Scientist: The starting design is a 91-residue minibinder against a DUF1893 domain-containing protein from unclassified Candidatus Bathyarchaeota.

Target: MSAYLQRLKLEGLSLLILKGGTPLFTSDEEGLRPLFDAITSSGLSVLEDTVVVDKIVGKAAALLISYFRAKEAHCIVLSMKAKEVLDRHGIQHYWEELTPTILNRTGTGICPFEQAVMDVDDPREGYERVGSTLKSLGILKNADDG

Starting design: NRDQRELRRLARRIRRLARRLRRVAPRRFRKLRRDYRRALFTARWVLENWDELSPADRRALIASARRRARRFVRLARRALREAASGRSSDQ

Here is the predicted structure of the unmutated complex.
């Protein structure tokens, strides 16, 4: 088992991002928002060559991880579609459980983020689709400054 | 193939147990619907995508299907026992 995954579990986190062994981001919030927020708050160059430690990595998360060109990803759960993305973009990855895909909360269908990126191959487009999906679900607030 | 037959058997067992639980303890089944759907979906997905999976990915996904099936079976059996115990508590 990855020492990073042990740390994630012991600290009760859903996301941990490290650079040079130093934590840059932590979150105990489930879902894709924390990973998306790491990108918007830090930018791609800060996140490049990081170690991403994440509880659940579906295709949407894998596209984000590929977008900032992480060094490697350590996953408790990794989906087959996410694995394909990480392989394609040369991101080293480790996982405890491999699963077909990430389902929605009720288990009746594919998670909304997975739907949004179903046919996406380009990480930048994936980032844009995740952002749009977060807004449409009411998770991200629209700018109200106008 | 032996693994595919096992996955079909798992799917049938999951459905059979879910049907029994839904009939006997529908509120308890509602709490387990996600576990049921995840277990059933995993087994079916592997069968539907069998020819496109590498042998290593097949093994990993079968392990996941077994784990999710065992979890659902354990939870469903516990829920059935608790429902039966609640019905006999009038004695």

How does it sit?

Colleague: All structures and outcomes here are computed, so experiments might tell a different story. Binder helix 2 lies along the target's Pro100 to Thr108 loop, while helix 3 meets the strand bearing Glu97, Leu98 and Thr99. Binder Trp45 and Leu61 both rest against target Met80 and Pro100.

Scientist: What does a candidate with R34H, R37M and L61E do?

Colleague: It gives a large predicted loss, with no reliable pose. In the baseline, our best design so far, binder Arg34 and Arg37 hydrogen-bond to the target loop's backbone, and Leu61 nestles among target Met80, Leu98, Thr99 and Pro100. Burying a charge there is probably costly, though no replacement is isolated.

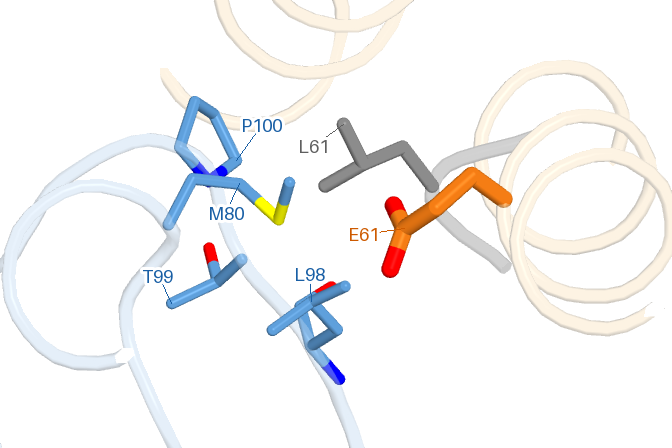
L61E beside target Met80, Leu98, Thr99 and Pro100, with the old side chain gray, the new one orange and target residues blue. Here and below, any dashes link polar atoms that lie close in one sampled model; some don't hold up in repeat predictions, and the text doesn't count them.

Scientist: And R34K, W45P and A60V?

Colleague: Computed binding drops sharply, and the placement becomes uncertain. Proline removes the binder's ring against target Met80 and Pro100 and may distort helix 2. Valine might also crowd target Leu98, which binder Ala60 touches.

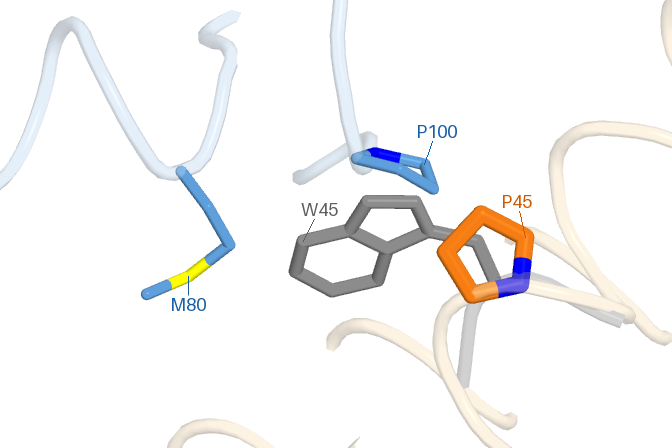
W45P laid onto the earlier pose, with target Met80 and Pro100.

Scientist: What about F41I, in helix 2?

Colleague: Predicted binding is about level. Binder Phe41 covers target Pro100, Thr101 and Leu103, whereas isoleucine keeps only Leu103. The ring seems dispensable, but the baseline stays.

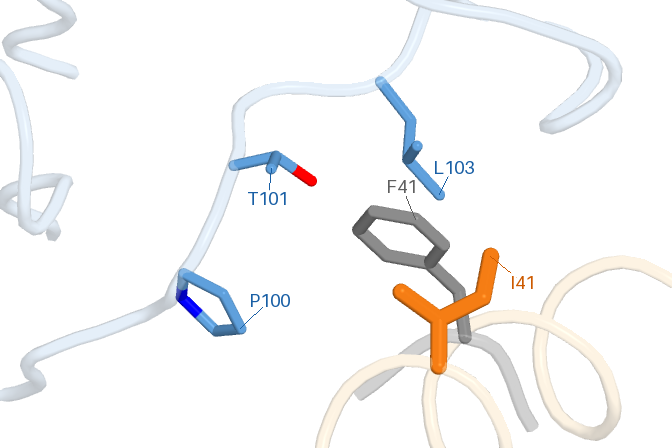
F41I with target Pro100, Thr101 and Leu103.

Scientist: Suppose we combine L53Y, S64V and R68V.

Colleague: The modelled interface deteriorates badly, leaving no trustworthy pose. Binder Leu53, in a loop, touches target Met80, while Ser64 and Arg68 make polar contacts with the target's Glu97 to Thr99 strand. Valine side chains cannot hydrogen-bond, which may explain it.

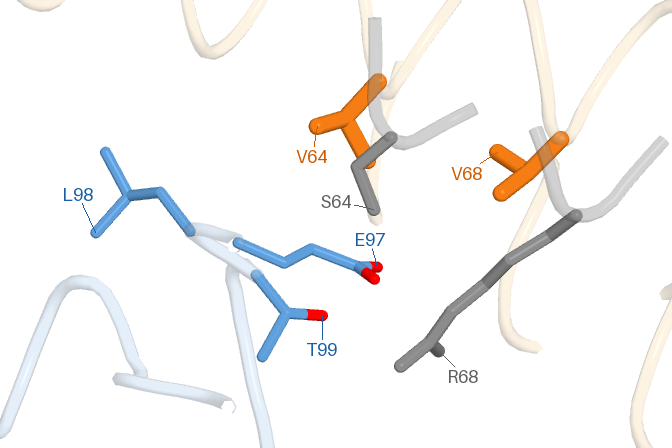
S64V and R68V with target Glu97, Leu98 and Thr99.

Scientist: How do R34H, A60I and L61Y fare?

Colleague: They are computed to be strongly unfavorable, again without a dependable pose. Binder Ala60 and Leu61 already fit against target Leu98, so enlarging both could push helix 3 away. Histidine may also miss the target Arg105 backbone that binder Arg34 reaches.

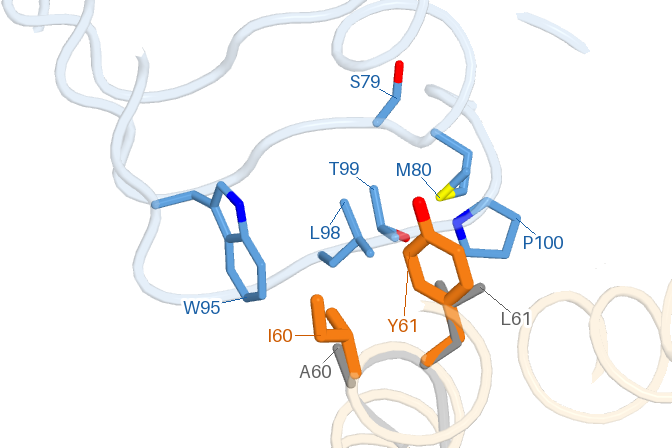
L61Y and A60I laid onto the earlier pose, with target Met80, Trp95, Leu98 and Pro100.

Scientist: And R68Y alone?

Colleague: That brings a large predicted gain and becomes the baseline. In helix 3, binder Arg68 forms a salt bridge with target Glu97 and a hydrogen bond with Thr99. Tyrosine hydrogen-bonds to both and also packs against Glu97. A rigid ring with a polar tip apparently suits this strand better than a flexible charge, even though binder Ser64 loses its bond to Glu97.

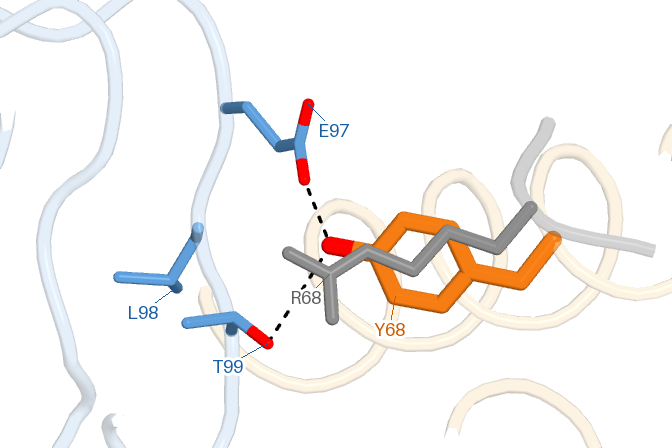
R68Y with target Glu97, Leu98 and Thr99.

Scientist: What does R34K do by itself?

Colleague: Computed binding hardly moves, so it is not kept. Like arginine, the binder's lysine bonds to the backbone of target Arg105 and leans on Thr106. Either long, basic side chain seems to serve.

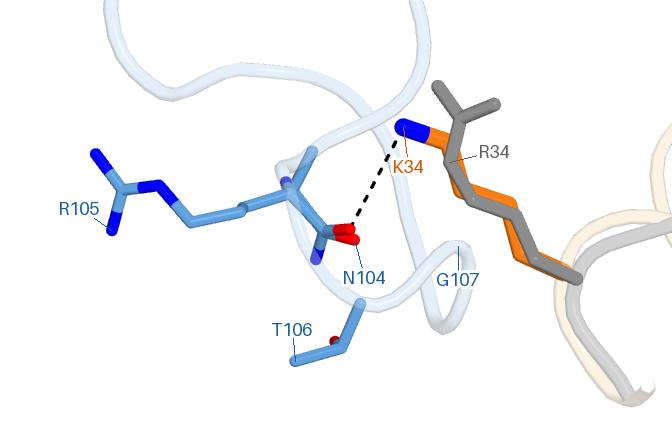
R34K with the target loop from Asn104 to Gly107.

Scientist: And R34K together with R37M and W45Y?

Colleague: Computed binding goes up, and all three enter the baseline. Binder Lys34 now lies against target Leu103 and Gly107. Met37 only grazes the loop, while binder Arg33 takes over Arg37's packing on target Gly107 and Thr108. Tyr45 preserves the aromatic contact with target Met80 and Pro100. Since R34K alone is neutral, the others probably contribute, but their shares are unknown.

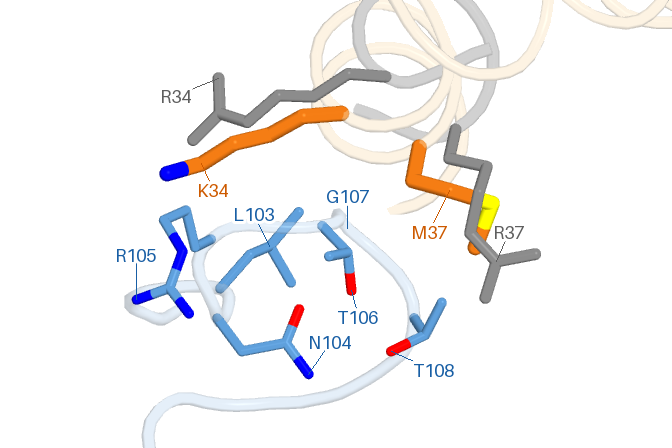
R34K and R37M with the target loop from Leu103 to Thr108.

Scientist: What happens with Y68A?

Colleague: The predicted loss is large. Alanine is too short to reach target Glu97 or Thr99, and binder Leu61 slips off target Pro100. Binder Ser64 regains its bond to Glu97, evidently a poor substitute for the tyrosine.

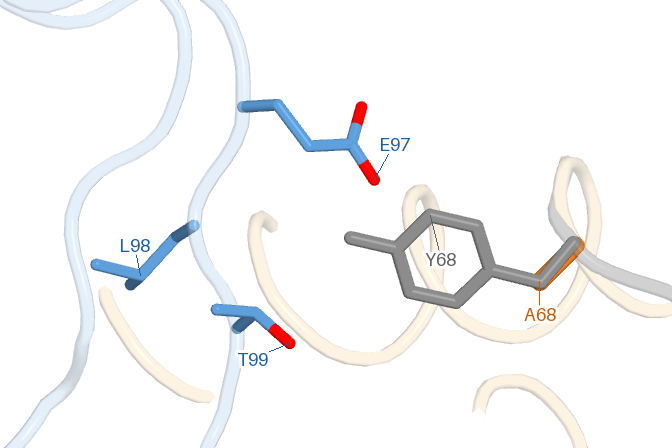
Y68A with target Glu97, Leu98 and Thr99.

Scientist: And R38T, in helix 2?

Colleague: Computed binding goes down. Both side chains merely brush target Leu103, so local contacts don't explain it. The effect may be indirect, since binder Leu61 loses target Pro100 and Tyr68 loses its bond to target Thr99.

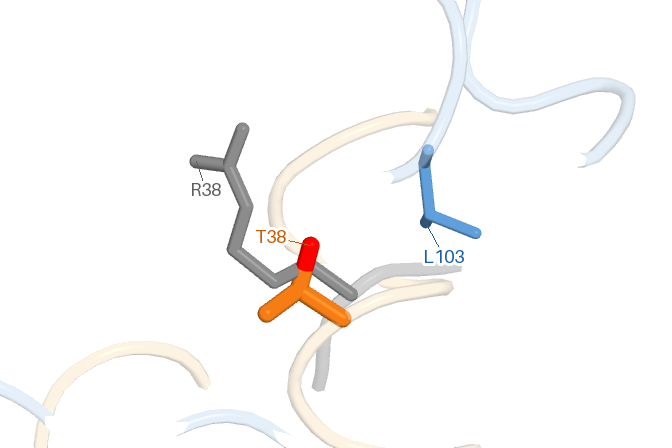
R38T with target Leu103.

Scientist: How about R33Q, on the same helix?

Colleague: There is no appreciable predicted change, and the baseline stands. Glutamine only skims target Gly107 and Thr108, where binder Arg33 packs, suggesting that this contact matters little.

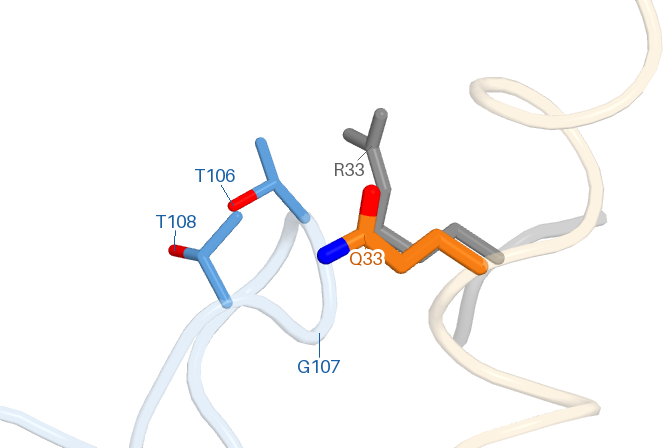
R33Q with target Thr106, Gly107 and Thr108.

Scientist: Take V24R, K34R and F41T.

Colleague: The modelled interface is about as good, so none is adopted. Binder position 24, in helix 1, stays clear of the target. Arg34 bonds to the backbone of target Leu103 and Asn104, while Thr41 gives up most of phenylalanine's packing on target Pro100 and Thr101. These effects may cancel.

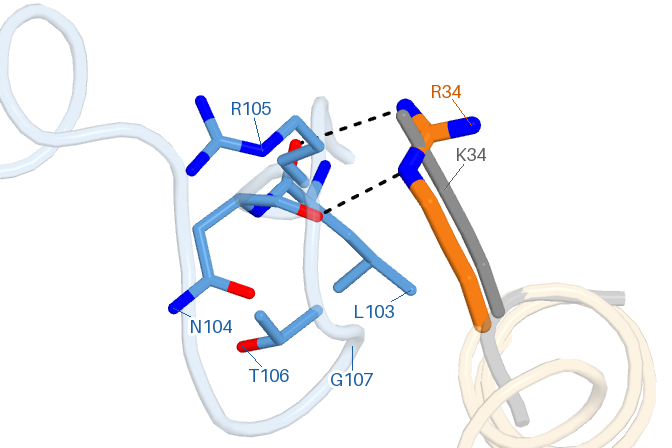
K34R with the target loop from Leu103 to Gly107.

Scientist: What of M37E, F41L and Y68N?

Colleague: This candidate is computed to be highly unfavorable. Binder Glu37 rests on target Gly107, Leu41 keeps Pro100 but not Thr101, and Asn68 scarcely reaches target Glu97. Given Y68A, losing the tyrosine is the likeliest cause; a short polar group seems unable to replace it.

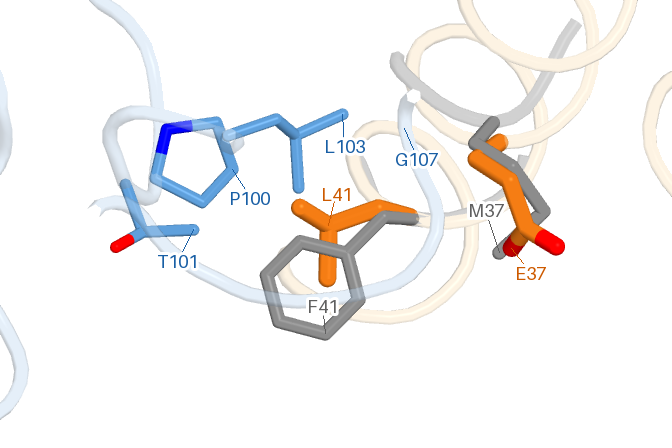
F41L and M37E with target Pro100, Thr101, Leu103 and Gly107.

Scientist: And D57L, R67Q and Y68D, all in helix 3?

Colleague: Computed binding falls steeply, and no convincing pose emerges. The binder gives up the charges behind its salt bridges, Asp57 to target Lys83 and Arg67 to target Glu97. Aspartate in place of Tyr68 may also repel Glu97.

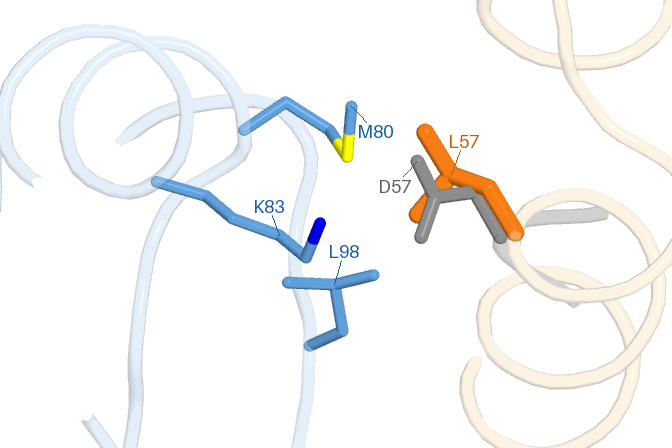
D57L laid onto the earlier pose, with target Met80, Lys83 and Leu98.

Scientist: What does R22E do?

Colleague: Predicted binding is essentially unchanged, and the baseline holds. This helix 1 position has no lasting target contact with either charge.

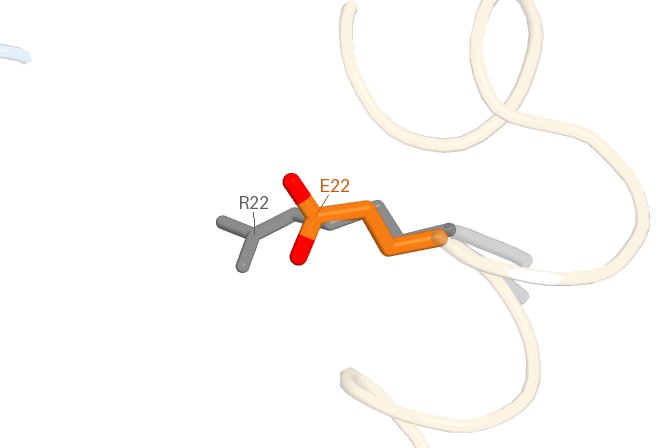
R22E, with no target residue close enough to draw.

Scientist: And K34I, R38S and S64A?

Colleague: The modelled interface deteriorates severely. Binder Ile34 keeps target Leu103 but loses Gly107, and Ser38 still just brushes Leu103. Ala64 lacks the hydroxyl that bonds to the backbone of target Leu98, and binder Tyr68 lets go of target Thr99. A loosened grip on the strand is plausible, though all three may contribute.

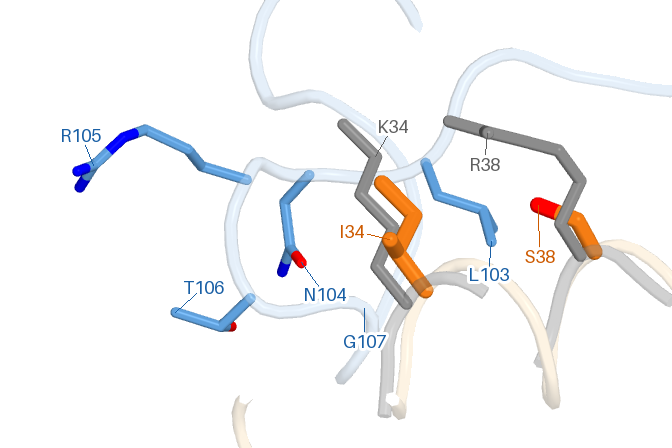
K34I and R38S with the target loop from Leu103 to Gly107.

Scientist: Which design comes out best overall?

Colleague: The one carrying R34K, R37M, W45Y and R68Y, a large predicted gain over the start, with a confidently modelled interface.

Its sequence: NRDQRELRRLARRIRRLARRLRRVAPRRFRKLRKDYMRALFTARYVLENWDELSPADRRALIASARRYARRFVRLARRALREAASGRSSDQ

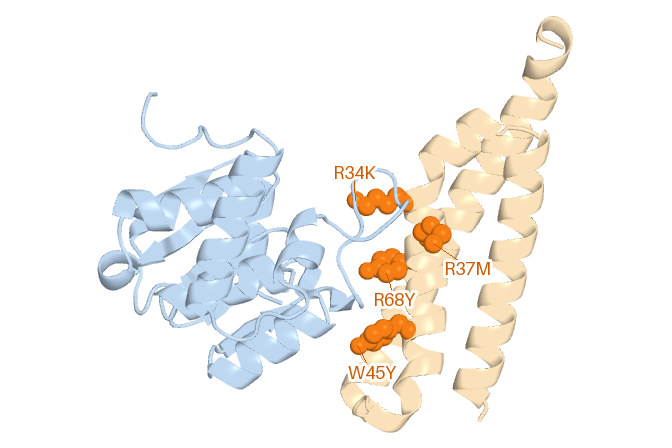
The final complex, with the target pale blue, the binder pale orange and the replaced side chains as orange spheres.

Scientist: So what does this target want from a binder?

Colleague: The predictions most clearly favor tyrosine at binder position 68, packing and hydrogen-bonding at target Glu97 and Thr99. They also favor keeping Arg38 and a long, basic residue at 34. Around target Met80, Leu98 and Pro100, the best design has an aromatic at 45, a small Ala60 and a nonpolar Leu61, supported by Ser64's backbone bond and salt bridges from Asp57 and Arg67. Evidence for those comes only from combined replacements. Binder positions 22, 33 and 41 look more tolerant. The predictions argue against short side chains at 68 and, less certainly, against charge or bulk at 61, proline in helix 2, and removing helix 3's polar contacts.